The site on this target, the azaphilone pigments biosynthesis cluster protein L N-terminal domain-containing protein, poses a mixed chemical problem. Its helices expose a nonpolar patch of alanine and isoleucine, bordered by glutamates, an aspartate and arginines. A binder has to cover the patch while offering partners to the charged groups it shields from water.

Target sequence: MDGLSSATSVIAVIQLTGSIVKICGSYIQEAKNARDEILELQQAVTDLEGVLRELNVLLQSPNGSKLSSSQTLASSITRCRSTLEALEEILQPGRRKQAMRRLGLRALAWPIKRKQAKGIASDLQEYKSTFTLSLQIDQI

Starting nanobody sequence: QVQLVESGGALVQPGGSLRLSCAASGFTLDFAIMRWYRQAPGKEREWVAGMFSNYGFISYEDSVKGRFTISRDDARNTVYLQMNSLKPEDTAVYYCNVRKGEDYWGQGTQVTVSS

Folding the sequences together gives this model.
């Protein structure tokens, strides 16, 4: 993946993080339970977005060319994108609200089990660490 | 190169069962979104089922819930769709889709449910 493709991929991931933060906000406002888990996930995605924005700036810079050729970074961006796309797909509040209306329920139900949420959070932290390390190596 | 090859489509009677397979080559299914779509004659392609390789994320279109099961076998690098209690309205070409960096599609396999 060339430098432009990596930067384009990071921008798409940033857009996904924004979407997921909004979706989490809807669940926090409407859910009857799991509020602490939702807040923790939202915070993890927000923290990841911050690091991705710094990474995007670096990849867009003249000094970012050797970083954009890193297979480890490219692989981590791809995995991160896949994880966030899958998360967005399962969380889509329109689909969940429609199912709840068919059952006569008004509260938006959080569709993620505790063990699933911990696995996601672990992977998000791993992505963030990889991206943070990439930023630090370039500064040296 | 990356390739997806579907198989298992057949003619079956209503109430019957089929298992579709989608064999992937050129990449592994870790951190991948795997989906099945179907397209009946004269209709738009519709999503049927999806899974993500991690976390146990699985979802189904309402009309197939309880009848169809999506799964994978990492050792065979293959995605499956187990279809039970088949109905004439399930007749379609079934397509495998895997998203991992890019979207990849199989050629489709024909399922016909007829009495």
């Amino acid at each position: 993946m060339d430098g432009l493709s990596s930067a384009t991929s990071v921008i798409a991931v940033i857009q996904l993080t924004g979407s997921i933060v909004k979706i989490c906000g809807s669940y926090i406002q409407e859910a009857k339970n799991a509020r602490d888990e939702i807040l923790e996930l939202q915070q993890a995605v927000t923290d990841l977005e911050g690091v991705l924005r710094e990474l995007n700036v670096l990849l867009q810079s003249p000094n970012g060319s050797k970083l954009s050729s890193s297979q480890t970074l490219a692989s981590s961006i791809t995995r991160c994108r896949s994880t966030l796309e899958a998360l967005e797909e399962i969380l889509q509040p329109g689909r969940r609200k429609q199912a709840m209306r068919r059952l006569g329920l008004r509260a938006l139900a959080w569709p993620i089990k505790r063990k699933q949420a911990k696995g996601i959070a672990s992977d998000l932290q791993e992505y963030k660490s990889t991206f943070t390390l990439s930023l630090q190596i370039d500064q040296i | 190169q990356v390739q997806l090859v579907e198989s298992g489509g057949a003619l079956v009677q209503p109430g019957g069962s089929l298992r579709l397979s989608c064999a992937a080559s050129g990449f592994t299914l870790d951190f991948a979104i795997m989906r099945w779509y179907r397209q009946a004659p004269g209709k738009e392609r519709e999503w049927v089922a999806g899974m993500f390789s991690n976390y146990g994320f699985i979802s189904y279109e309402d009309s197939v819930k309880g009848r169809f099961t999506i799964s994978r076998d990492d050792a065979r690098n293959t995605v499956y769709l187990q279809m039970n209690s088949l109905k004439p309205e399930d007749t379609a070409v079934y397509y495998c889709n895997v998203r991992k960096g890019e979207d990849y599609w199989g050629q489709g396999t024909q399922v016909t449910v007829s009495s």

All structures and binding effects here are computed, not measured in a laboratory. Numbering runs sequentially along each chain, without an antibody scheme.

In the starting model, the binder's CDR2 loop lays F52, Y55 and F57 over the patch, while its R35 and R99 pair with target glutamates. Every mutation is in the binder and is made on the running best, initially this starting nanobody.

## Design 1: R99I

Computed scoring of R99I places it far below the running best. In CDR3, R99 forms a salt bridge with target E85, though it also lies near the like charge of target R81. Isoleucine removes both attraction and repulsion, and no reliable pose emerges. The salt bridge probably matters more than the repulsion.

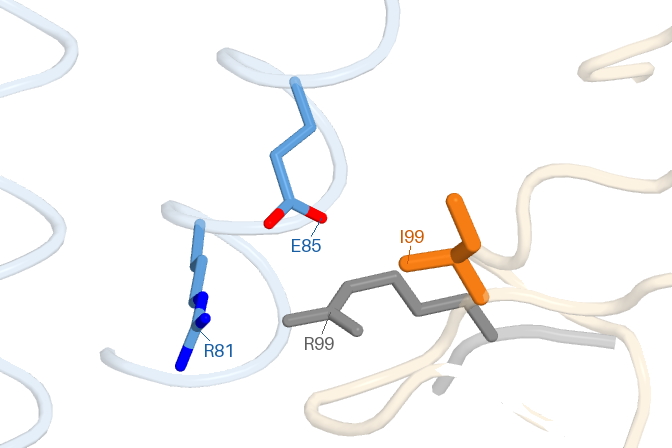
R99I beside target R81 and E85, with the old side chain gray, the new one orange and target residues blue. In every panel, a dashed line is a polar contact in that particular model; the text counts only contacts that most of the models share.

## Design 2: Y55K

Put simply, Y55K is predicted to make this binder stick far less tightly. The CDR2 tyrosine rests against target T83, G119 and I120 and hydrogen-bonds to target D123. Lysine could in principle pair with that aspartate, but the model cannot place the variant with confidence. A flexible charged chain seems a poor substitute for a broad ring.

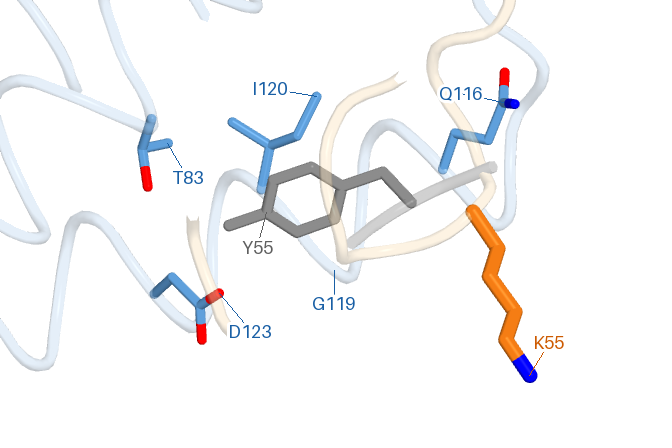
Y55K overlaid on the earlier pose, with target T83, Q116, G119, I120 and D123.

## Design 3: F31G, R35I, F57G

Consider F31G, R35I and F57G together. They badly hurt modelled binding. The glycines remove a CDR1 ring lying against target R79 and a CDR2 ring covering target A86, L87, I90 and their neighbors. Isoleucine cannot keep framework R35's salt bridge to target E89. Any of these losses could explain why no dependable pose remains.

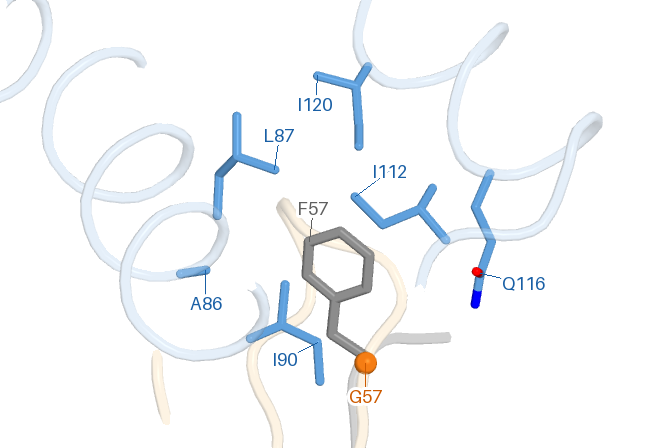
F57G overlaid on the earlier pose, with target A86, L87, I90, I112, Q116 and I120.

## Design 4: S53T, F57Y, I58T

According to the prediction, S53T, F57Y and I58T make the binder much worse at holding the target. Within CDR2, S53 has no steady contact, I58 only grazes target I90, and F57 covers the nonpolar patch. The changes look chemically mild, yet the pose becomes uncertain, and the contacts do not identify a cause.

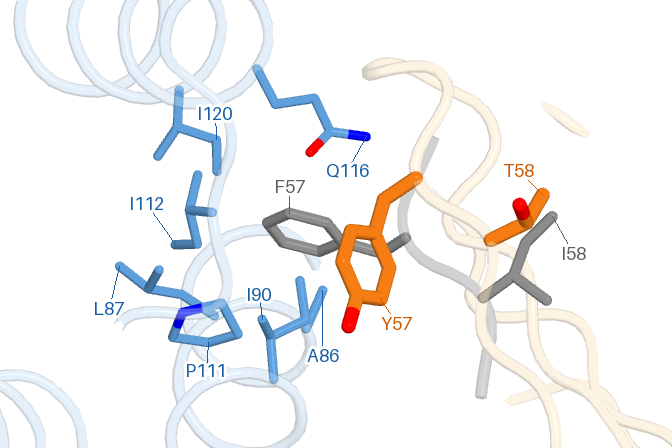
F57Y and I58T with target A86, L87, I90, P111, I112, Q116 and I120.

## Design 5: F31Y, I33T, I58D

With F31Y, I33T and I58D, the binder is predicted to fall well short of the running best. In CDR1, F31 leans on target R79, and I33 on target E85 and A86. All three replacements add polarity, and aspartate brings negative charge toward an already acidic surface. Either effect might contribute, but there is no trustworthy pose to check.

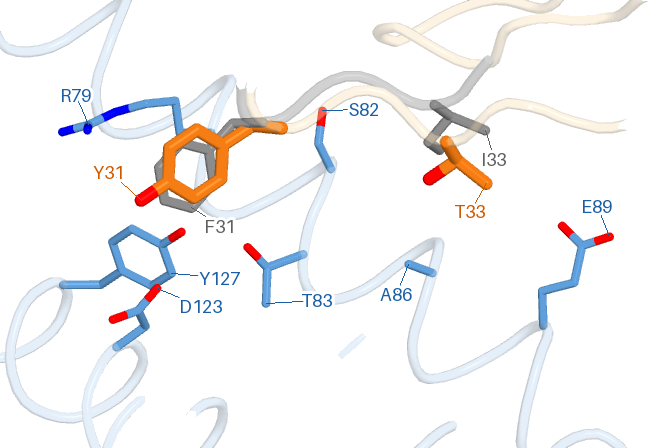
F31Y and I33T with target R79, S82, T83, A86, E89, D123 and Y127.

## Design 6: Y55N

Scoring of Y55N puts its predicted binding far below the running best. Asparagine can hydrogen-bond, but is probably too short to cover target I120 and reach target D123 as tyrosine does. As with lysine, the binder finds no clear placement, suggesting that this position benefits from a large ring with a polar tip.

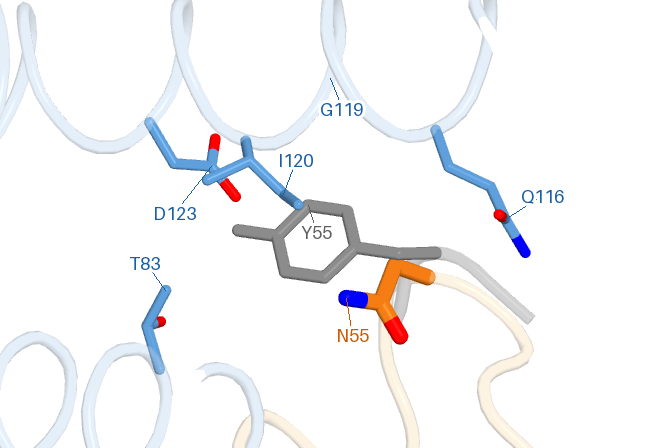
Y55N overlaid on the earlier pose, with target T83, Q116, G119, I120 and D123.

## Design 7: F31I

In short, F31I is expected to loosen the binder's grip greatly. F31 touches target R79 while its backbone hydrogen-bonds to target S82. Isoleucine leaves the pose unresolved, so nonpolar character alone appears insufficient. Its branching next to the backbone may disturb that hydrogen bond.

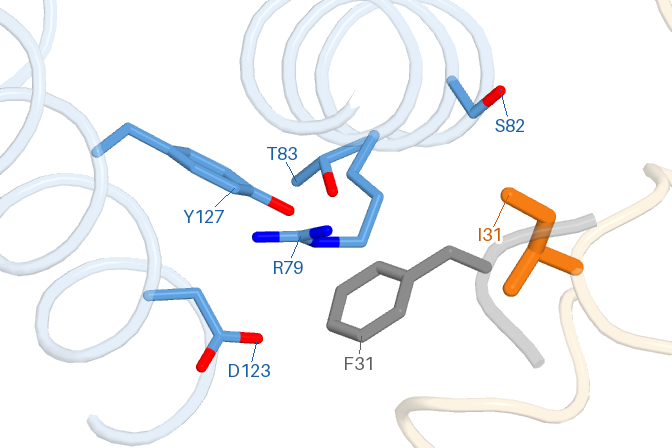
F31I with target R79, S82, T83, D123 and Y127.

## Design 8: I33F, F52G, G101K

Take I33F, F52G and G101K. They sharply reduce predicted binding. The binder gains bulk where I33 already meets target E85 and A86, and loses the F52 ring covering target S82, T83 and A86. In CDR3, a long lysine replaces a glycine that skims target T78. Crowding and lost packing are both plausible, with no reliable structure to distinguish them.

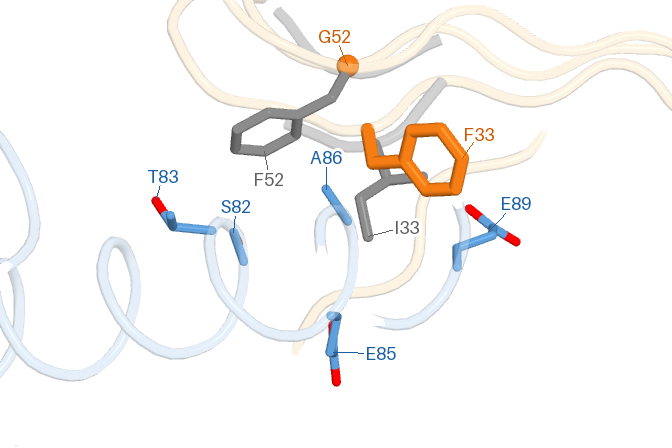
I33F and F52G overlaid on the earlier pose, with target S82, T83, E85, A86 and E89.

## Design 9: F52L, G56N, R99H

The model finds that F52L, G56N and R99H leave the binder far worse at holding the target. Leucine replaces the flat ring over target A86, and asparagine restricts a backbone that hydrogen-bonds to target Q116. Histidine, shorter than arginine and mostly neutral, is unlikely to keep the bridge to target E85. The pose is uncertain, and these effects cannot be separated.

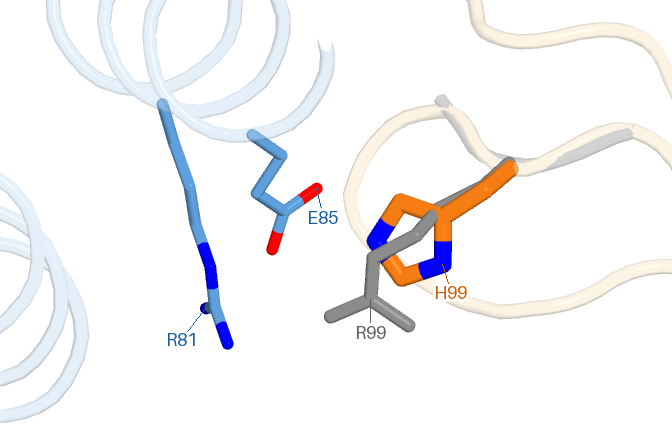
R99H overlaid on the earlier pose, with target R81 and E85.

## Design 10: F52K, G56W, G101S

Assessed computationally, the binder with F52K, G56W and G101S greatly underperforms the running best. Lysine puts a charge where F52 covers nonpolar target A86, tryptophan adds considerable bulk near target Q116, and serine alters a marginal contact. Burying charge or crowding CDR2 could be costly, though no convincing complex emerges to show it.

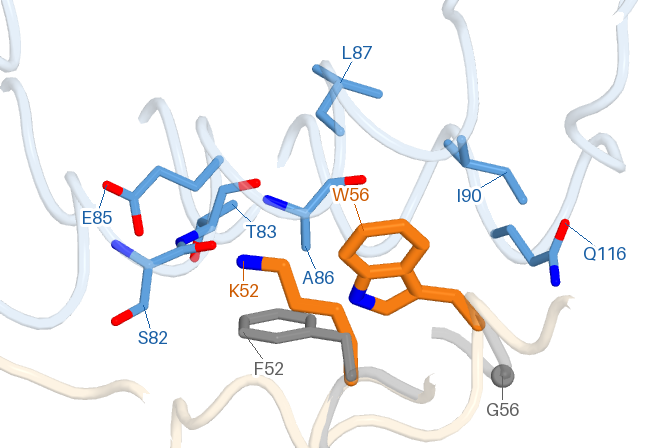
F52K and G56W overlaid on the earlier pose, with target S82, T83, E85, A86, L87, I90 and Q116.

## Design 11: F31M, F57Y, I58T

Computed scoring of F31M, F57Y and I58T places this design below the running best. The mutations alter side chains facing target R79 and the patch around target I90, and the new contacts cannot be read with confidence. F57Y and I58T also appear together in design 4, but neither design isolates one of them.

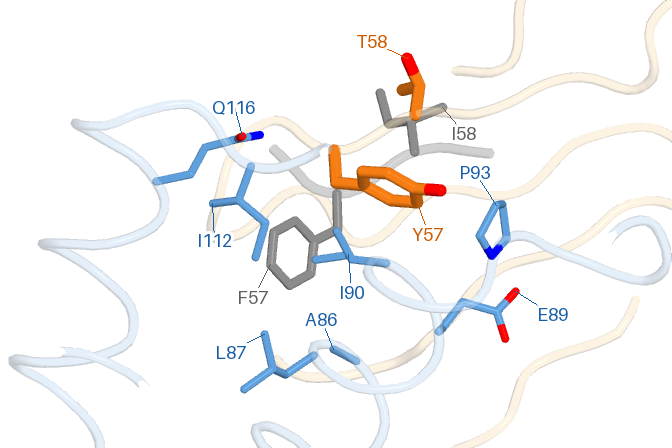
F57Y and I58T with target A86, L87, E89, I90, P93, I112 and Q116.

## Design 12: I58K

Put simply, I58K is predicted to make this binder stick more tightly. Both isoleucine and lysine merely brush target I90, so direct contacts do not explain the gain. Lysine may better suit a peripheral CDR2 position near an acidic surface. I58K is carried forward as the new running best.

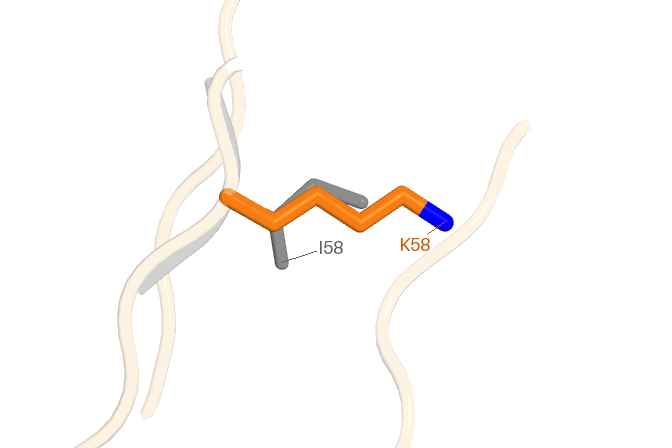
I58K, with no target residue close enough to be drawn.

## Design 13: F31M, N54H, F57Y

Now consider F31M, N54H and F57Y. Together they help modelled binding, and all three join I58K in the running best.

M31 keeps the backbone hydrogen bond to target S82 and rests against that serine instead of target R79. In CDR2, H54 hydrogen-bonds to target D123, which N54 hardly reaches. Y57 trades phenylalanine's broad nonpolar contacts for target E89 and I90, a boundary that may suit a ring bearing a hydroxyl.

The whole pose shifts as well. Binder I33 meets target E89, and framework W47 settles against target loop residues P93 and G94. Binder F52 leaves target T83, while binder R99 escapes the nearby charge of target R81. F31M and F57Y also occur in design 11, so their value may depend on their neighbors, and no single mutation can take the credit.

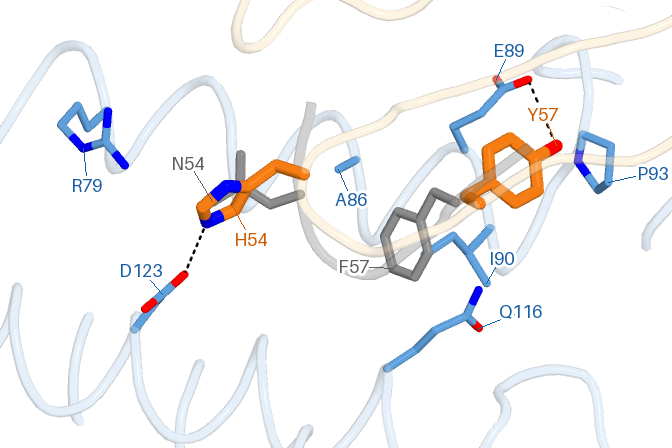
F57Y and N54H with target R79, A86, E89, I90, P93, Q116 and D123.

## Design 14: F52Y, Y55I, G101M

According to the prediction, F52Y, Y55I and G101M greatly weaken the binder's hold. In the running best, F52 covers target A86, Y55 hydrogen-bonds to target T83 and D123, and the G101 backbone bonds to target R81 and E85. The variant has no settled pose. Losing Y55 fits the earlier results there, although an added hydroxyl at 52 or bulk at 101 may contribute.

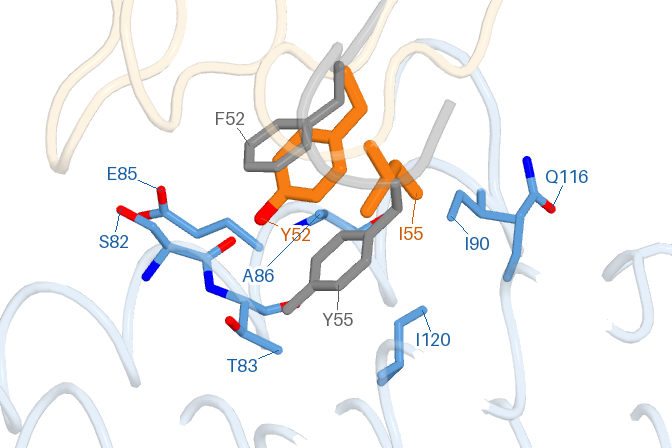
Y55I and F52Y overlaid on the earlier pose, with target S82, T83, E85, A86, I90, Q116 and I120.

## Design 15: I33V, S53D, G56D

With I33V, S53D and G56D, the binder outperforms the running best in the model, and all three are kept. The smaller V33 stays against target E85 and E89 but releases target A86. D53, like serine, has no steady partner. D56 makes a backbone hydrogen bond to target Q116, which G56 only grazes in the preceding running best, while binder G101 loses its bond to target R81. The aspartates may favor a useful CDR2 shape, since neither forms a salt bridge with the target.

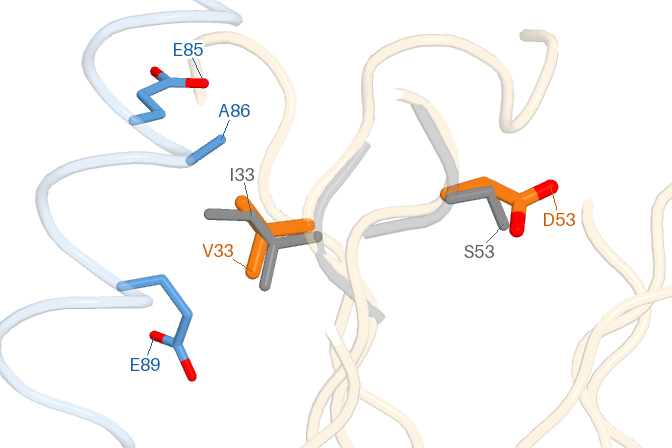
I33V and S53D with target E85, A86 and E89.

## What this target wants

Design 15 is the best overall, with predicted binding far better than the start. It carries F31M, I33V, S53D, N54H, G56D, F57Y and I58K, and its interface is modelled with confidence.

Final sequence: QVQLVESGGALVQPGGSLRLSCAASGFTLDMAVMRWYRQAPGKEREWVAGMFDHYDYKSYEDSVKGRFTISRDDARNTVYLQMNSLKPEDTAVYYCNVRKGEDYWGQGTQVTVSS

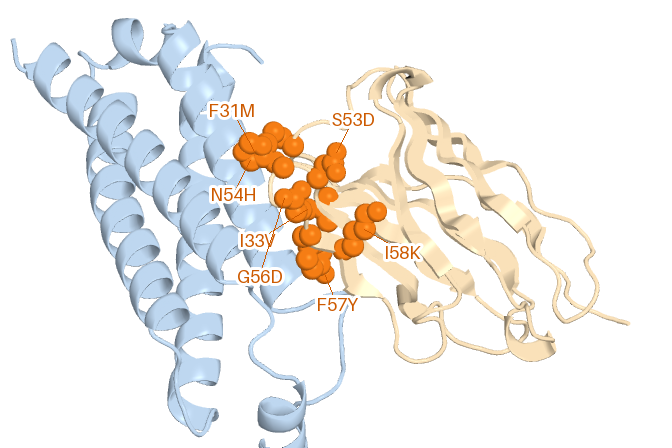
The whole final complex, with the target pale blue, the binder pale orange and side chains that differ from the start as orange spheres.

The predictions favor an aromatic CDR2 core: F52 over target A86, Y57 against target E89 and I90, and Y55 spanning the patch while hydrogen-bonding to target T83 and D123. Around it, they favor partners for the target's acids, with binder R35 at E89, binder R99 at E85 and E88, and binder H54 at D123. The binder's M31, V33 and W47 pack at the edges, and lysine is preferred to isoleucine at 58.

Single mutations argue most clearly against replacing binder Y55 with lysine or asparagine, or placing isoleucine at 31 or 99. Combined mutations suggest, less firmly, keeping F52, R35 and G101 and avoiding glycine where the binder's rings cover the target.